Side-chain preferences of a minibinder against a YwqK family antitoxin

The target is a YwqK family antitoxin from a toxin-antitoxin system of a Flavobacteriales bacterium, or possibly one domain of that protein. The site lies across its strands and adjoining loops, where aromatic and aliphatic side chains mix with polar and charged ones.

Target sequence: MFAYDSRHKIIIGIAIMVWAAWHFFLRGPVQDHYPNGQVKRSGGQVNDLNQGLWTWYHENGRKQMEGRFDKGEREGTWLTFSTDGDTLTKAEYVDDRLNGPYVEYGPGNRVLRTLVYSNDHPVGPTGERPTPAPGPGPGPR

The starting binder is a helical miniprotein of 65 residues: MPSEADLRIFAVNFAVNGDDGDLDLFEEASPRFEALGVEDAKRLRRRYKTAEELFDALLAYYRSQ

A model of the two together, with the target as the first chain:
């Protein structure tokens, strides 16, 4: 009936919590591979939902896509990359919907296009100012 | 049906990376993204070369049914 010294119970409790946390992190990480053995994707889960930073890779080992999940939903900045390592797109997500700036890049990280989204719908400029329509077209030739 | 925004991101990656821009990638990252079949994707890639052309084709494809 006697309990051990309270320090022993505390140390054992900490050890169990450290082991459980270590085991959870070991089990939580998802890591998948291409048939050639290269990592295809890597990230964590909490309660069987994707959580935290997730990274997908091309077959050559360079990053293909990267972003964060919160409770299985895309959150924050998401990036996609070419097989040569160039950034292709940068998008902002809130609750798995595009909400914020979207940027397309060309070679050398040159910005090709910027759009703004609200809840998956474009709400920013379409990239052009309104062009005044000319009146009726030029006369016949 | 995938969102217009996700289709645009997919089209950019598919145009640049080809088969390395795998449809499964976007399906895994976006629960609302419904992938094309592999053969349909390859056919679109052979026919349309720019991201803009692919986006328009994908948008038309998904909106048709």
């Amino acid at each position: 009936m006697f309990a051990y010294d309270s320090r022993h119970k505390i140390i054992i409790g900490i050890a169990i919590m450290v082991w459980a946390a270590w085991h959870f992190f070991l089990r939580g990480p998802v890591q998948d591979h291409y048939p050639n053995g290269q990592v295809k994707r890597s990230g964590g889960q909490v309660n069987d939902l994707n959580q935290g930073l997730w990274t997908w890779y091309h077959e050559n080992g360079r990053k293909q896509m990267e972003g964060r999940f919160d409770k299985g939903e895309r959150e924050g900045t998401w990036l996609t990359f070419s097989t040569d390592g160039d950034t292709l797109t940068k998008a902002e997500y809130v609750d798995d919907r595009l909400n914020g700036p979207y940027v397309e890049y060309g070679p050398g990280n040159r910005v090709l296009r910027t759009l703004v989204y609200s809840n998956d719908h474009p709400v920013g400029p379409t990239g052009e100012r309104p062009t005044p329509a000319p009146g009726p077209g030029p006369g016949p030739r | 049906m995938p969102s217009e925004a996700d289709l645009r991101i997919f089209a950019v990656n598919f145009a640049v990376n080809g088969d390395d821009g795998d449809l499964d990638l976007f399906e895994e990252a976006s629960p609302r993204f419904e992938a094309l079949g592999v053969e349909d994707a390859k056919r679109l890639r052979r026919r349309y070369k720019t991201a803009e052309e692919l986006f328009d084709a994908l948008l038309a494809y998904y909106r048709s049914q």

All structures here are predictions, and every binding outcome is inferred from them rather than measured. Each mutant is made from, and compared with, the current lead, initially the starting binder. Mutations always refer to the binder.

D19E leaves the ranking essentially unchanged. Neither aspartate nor the longer glutamate holds a steady contact with the target from this loop position, and the binder keeps Asp19.

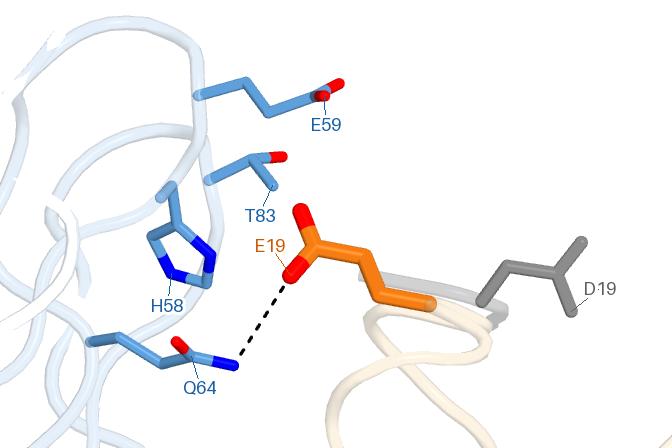
D19E near target His58, Glu59, Gln64 and Thr83, with the old side chain gray, the new one orange and target residues blue. The close-ups each come from a single predicted structure, whose polar contacts are dashed; some don't hold up in repeat predictions, and the text doesn't count them.

With A5P+G21S+E28D+S30N, predicted affinity rises. In the binder's first helix, Pro5 keeps alanine's contacts with target Leu98 and Tyr117 and adds Asp120. In its second, Ser21 gains a hydrogen bond to target Gln64, while the shorter Asp28 preserves a salt bridge to target Arg41 and a hydrogen bond to Trp56. Binder Asn30 rests against target Arg74, where serine made a hydrogen bond, and the unmutated Asp24 now pairs with target Lys40. No single mutation can take the credit, and all four pass into the current lead.

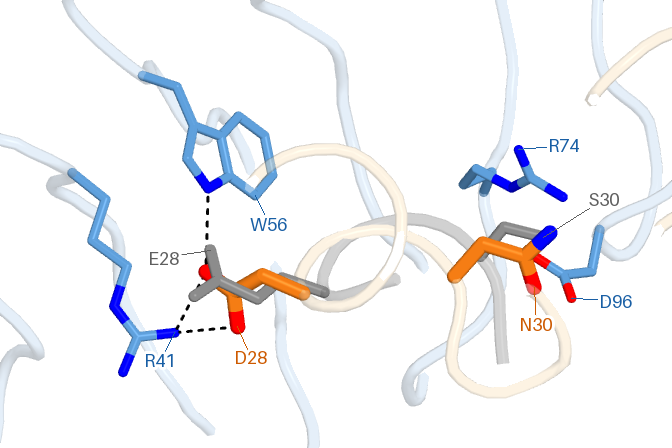
E28D and S30N with target Arg41, Trp56, Arg74 and Asp96.

P5A+S21G+E27R+D28A ranks lower and is dropped. The two reversions give up contacts with target Asp120 and Gln64, and binder position 27 engages nothing with either charge. Lacking a carboxylate, binder Ala28 loses the bridge to target Arg41 and only grazes Trp56. Any of these losses could contribute.

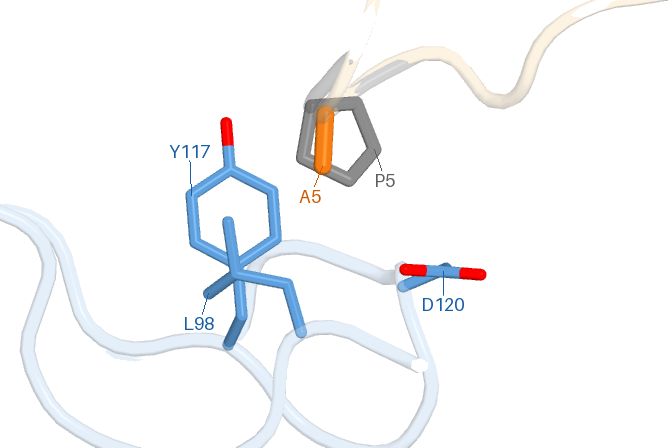
P5A with target Leu98, Tyr117 and Asp120.

For S3Y+R8Y+I9Y+A29K, predicted affinity falls sharply. The original side chains lie against target Asp120, Tyr102, Leu115 and Trp56, whereas the mutant cannot be placed reliably. Three aromatic rings and a lysine may overcrowd the interface, and none is retained.

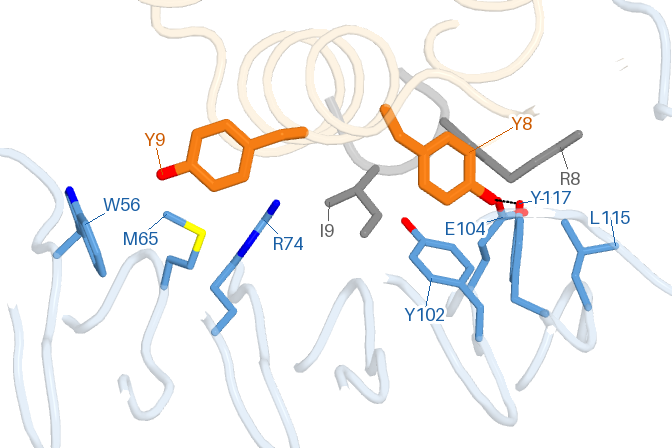
R8Y and I9Y among target residues including Tyr102, Glu104, Leu115 and Tyr117.

P5S ranks below the current lead. Serine still touches target Leu98 and Tyr117 and even forms a hydrogen bond to Asp120. Proline stays, its nonpolar ring and rigid backbone near the helix start apparently worth more than that bond.

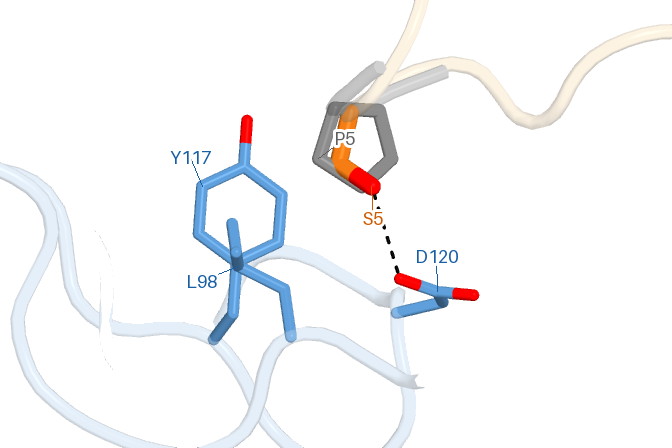
P5S beside target Leu98, Tyr117 and Asp120.

D24E makes no appreciable difference and is not adopted. Both acids reach target Lys40 from the second helix, so this salt bridge seems to tolerate an extra methylene.

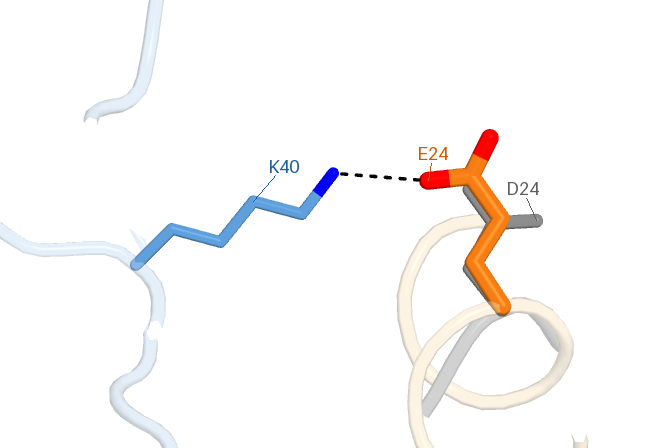
D24E with target Lys40.

Predicted affinity falls with V16L+S21T+D24N+F26Y, which is set aside. Binder Thr21 loses serine's hydrogen bond to target Gln64, and neutral Asn24 loses the bridge to target Lys40. Binder Leu16 still meets target Leu88, and the ring at position 26 remains marginal, making the polar losses the likelier explanation.

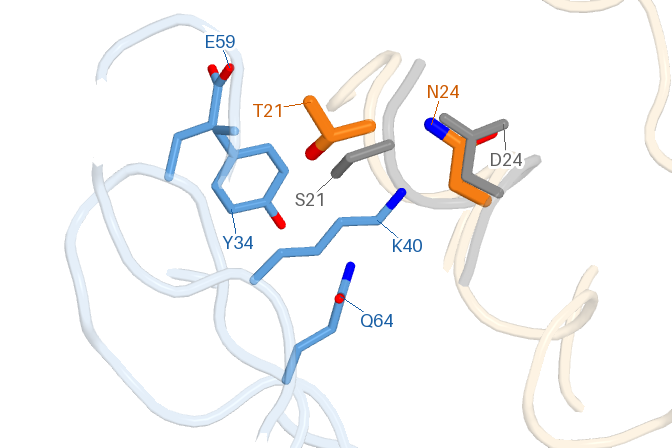
S21T and D24N with target Tyr34, Lys40, Glu59 and Gln64.

L25A+E52D ranks higher and becomes the current lead. Binder Leu25 contacts target Trp56, Gln64 and Met65, whereas alanine keeps only Trp56. In the fourth helix, binder Asp52 preserves the bridge to target Arg113. Elsewhere, binder Ile9 gains target Leu98, and Ser21 gains a backbone hydrogen bond with target Gln64. The smaller side chains may let the binder settle more snugly, though their effects cannot be separated.

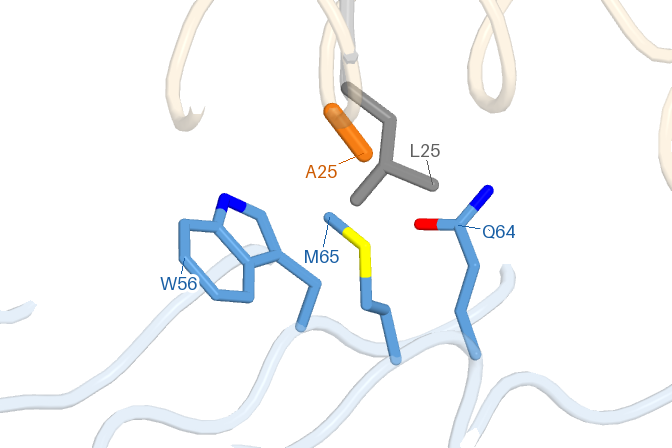
L25A with target Trp56, Gln64 and Met65.

N17D ranks about level. Aspartate, like asparagine, lies against target Ser82 and Thr83 and bonds to the latter's backbone. A hydrogen bond from binder Glu4 to target Tyr117 disappears at no evident cost, and the current lead keeps Asn17.

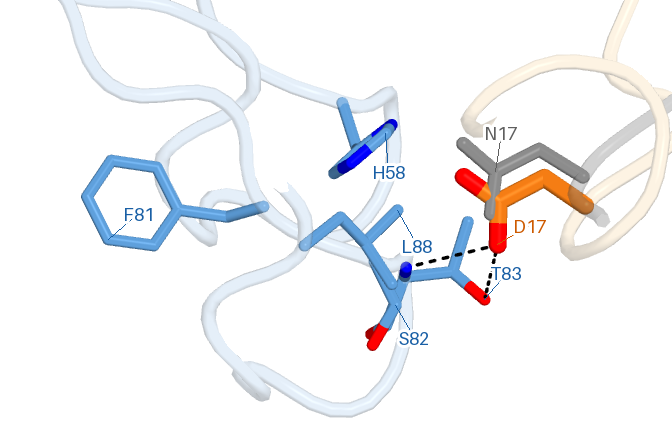
N17D near target Phe81, Ser82 and Thr83.

P5W+N13V+D28F+N30D ranks far lower and is discarded. No dependable complex emerges, so any explanation is tentative. Valine cannot reproduce the hydrogen bond from binder Asn13 to target Thr80, nor phenylalanine the bridge to target Arg41. Tryptophan also adds considerable bulk where proline fitted, while binder position 30 had little contact to lose.

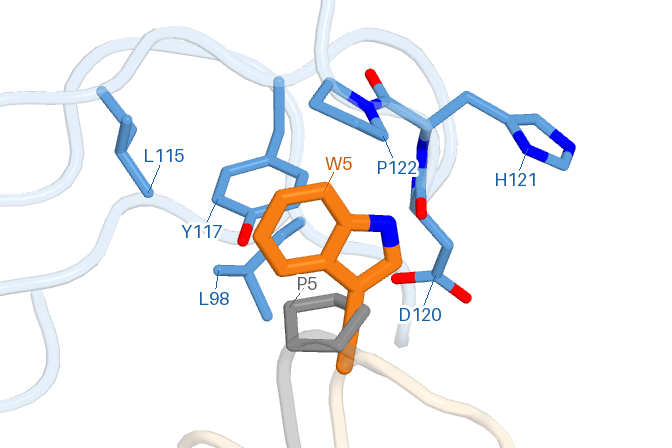
P5W laid onto the earlier design's pose, near target Leu98, Tyr117, Asp120 and Pro122.

I9V+V16A+A25R+R32K lowers predicted affinity. Binder Arg25 gains hydrogen bonds to target Tyr34 and Gln64, and Lys32 bridges to target Asp96. However, binder Val9 retains only target Tyr102, losing Thr89 and Leu98, and binder Ser21 loses its contact with target Tyr34 and its backbone bond with Gln64. Binder Ala16 still touches target Leu88. The new polar contacts seem not to repay these losses, and the current lead stands.

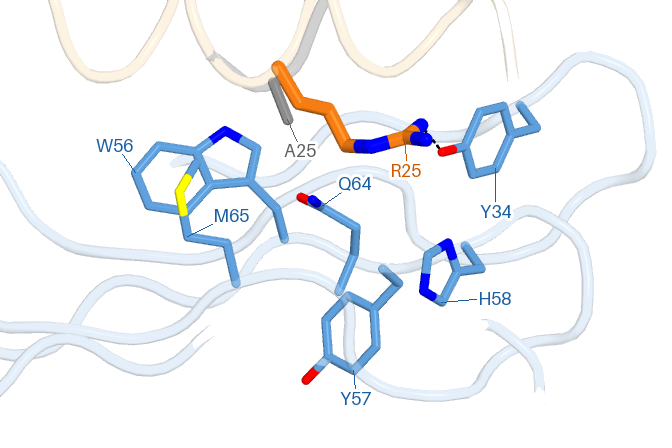
A25R among target residues including Tyr34, Trp56 and Gln64.

With D6E, predicted affinity holds steady. Either acid in this first-helix position forms a salt bridge with target Arg74 and a hydrogen bond to Tyr93, suggesting that the carboxylate matters more than its reach. The binder retains Asp6.

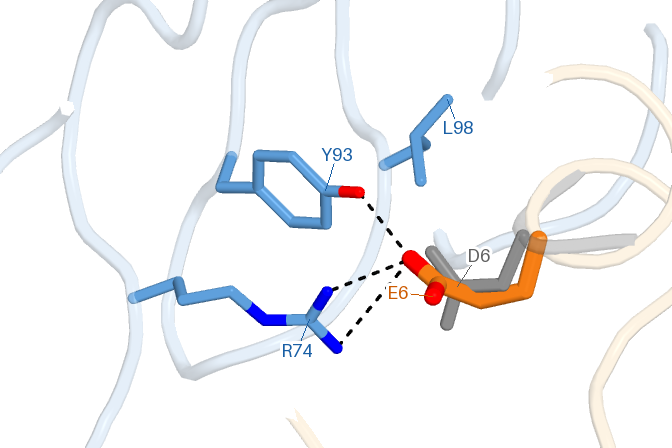
D6E with target Arg74, Tyr93 and Leu98.

P5K+D52E brings a large fall in predicted affinity and is rejected. Binder Lys5 gains a bridge to target Asp120 but leaves Tyr117, and binder Glu52 fails to hold target Arg113. Binder Ser3, Glu4 and Arg8 also lose contacts, although Asn17 gains a bond to the backbone of target Phe81. Since glutamate reached target Arg113 in the starting design, a disturbed first helix is a plausible cause, but not an isolated one.

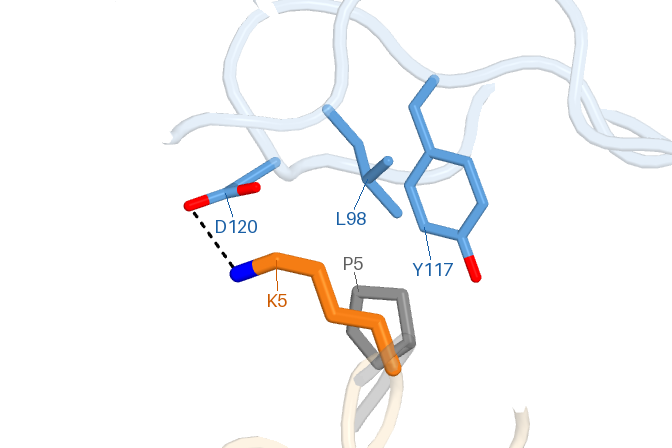
P5K beside target Leu98, Tyr117 and Asp120.

R32K has little effect on the ranking. Arginine in this binder loop sits near the like charge of target Arg74, while lysine makes no lasting contact. Relieving the apparent repulsion brings no clear benefit, so arginine remains.

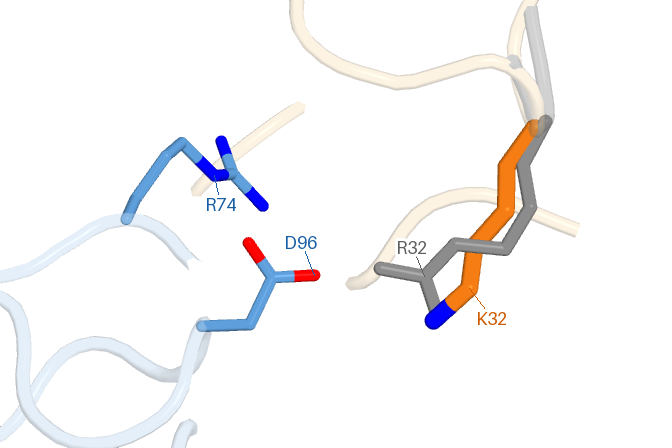
R32K with target Arg74 and Asp96.

N13D+D22N+D24L+A25V ranks far below the current lead and is not kept. Its placement is too uncertain to read contacts from. The replaced residues engage target Thr80, Gln64, Lys40 and Trp56, respectively. Leucine cannot keep the salt bridge, and a charge beside target Thr80 and Leu88 may be costly to bury.

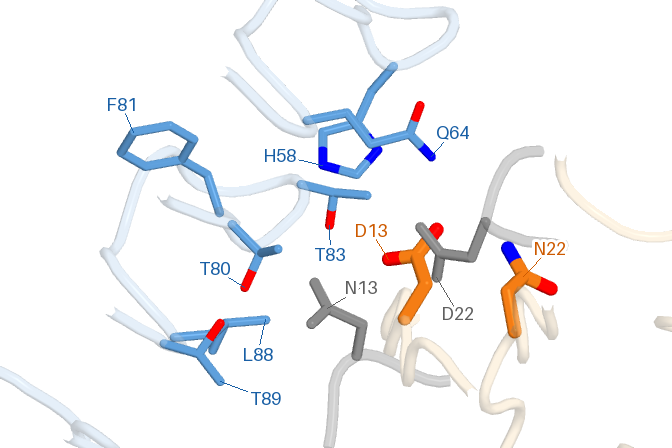
N13D and D22N laid onto the earlier design's pose, near target Gln64, Thr80 and Leu88.

N13T raises predicted affinity and joins the current lead. Threonine keeps asparagine's hydrogen bond to target Thr80 and its packing against Thr80 and Leu88. In addition, binder Asn17 bonds to the backbone of target Phe81, and binder Phe26 settles against target Thr80. The gain belongs to this one mutation, perhaps because a compact side chain carrying both hydroxyl and methyl groups lets its neighbors fit better.

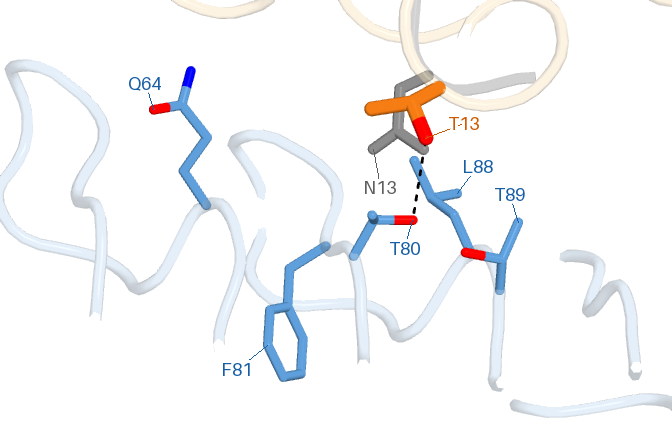
N13T near target Thr80, Phe81 and Leu88.

D24E+D56E ranks much the same, and neither mutation is carried forward. Binder Glu24 again keeps the bridge to target Lys40, while position 56 loses only a glancing contact with target Gly139 and Pro140. The bond from binder Glu4 to target Tyr117 again appears dispensable.

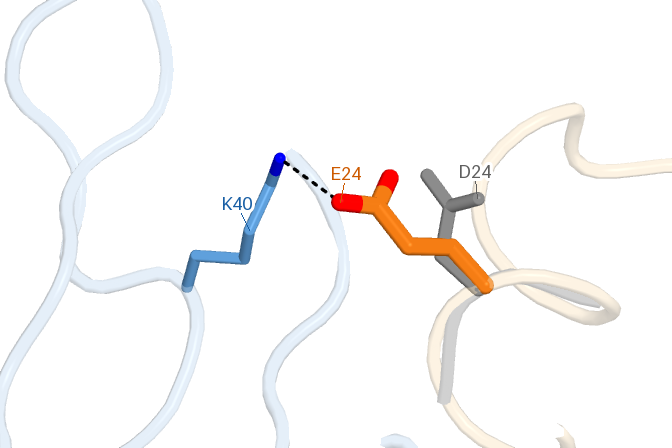
D24E beside target Lys40.

Under D6G+R8V, predicted affinity falls steeply. Glycine abandons target Arg74 and Tyr93 and may weaken the helix, while valine still meets target Tyr102 but loses arginine's hydrogen bond to Tyr117. The binder shifts, and its Ser3, Glu4 and Ile9 lose contacts too. Together the two original residues probably help position the first helix, and both stay.

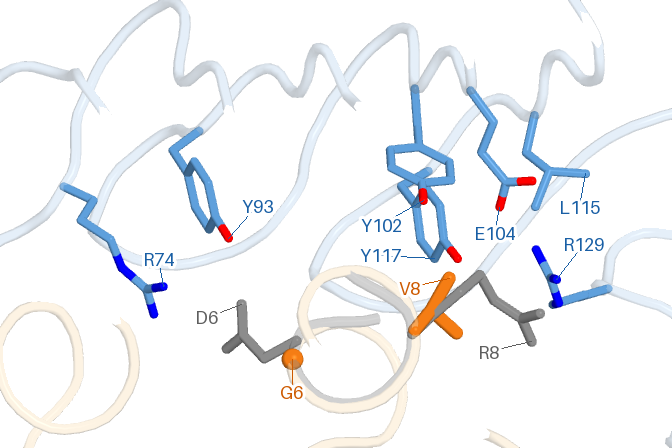
D6G and R8V among target residues including Arg74, Tyr93, Tyr102 and Tyr117.

The best design overall carries A5P+N13T+G21S+L25A+E28D+S30N+E52D. It ranks far higher than the start, and its interface is predicted with confidence.

Final sequence: MPSEPDLRIFAVTFAVNGDDSDLDAFEDANPRFEALGVEDAKRLRRRYKTADELFDALLAYYRSQ

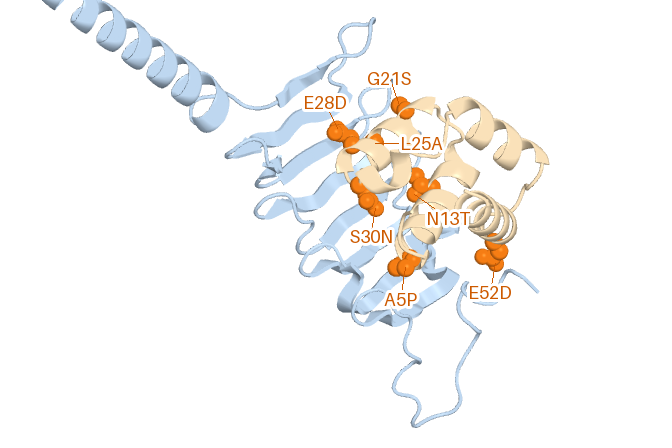
The final complex, with the target pale blue, the binder pale orange and side chains that differ from the start as orange spheres.

The predictions favor a binder whose first two helices carry most of the interface. On the first, they favor Pro5 against target Leu98 and Tyr117, an acid at position 6 for target Arg74 and Tyr93, and Thr13 at target Thr80. Binder Arg8 and Ile9 appear worth keeping over target Tyr102, although they were changed only in combinations. On the second helix, the preferred pattern, also drawn largely from combined mutations, is serine at 21 for target Gln64, alanine at 25 and 29 over target Trp56, and acids at 24 and 28 for target Lys40 and Arg41. Binder Asp52 adds a bridge to target Arg113. Either acid serves at binder positions 6 and 24, and conservative changes at 17, 19 and 32 matter little. The predictions disfavor replacing the proline, crowding the contact face with bulky residues, removing paired carboxylates, and trading close nonpolar packing for extra polar bonds.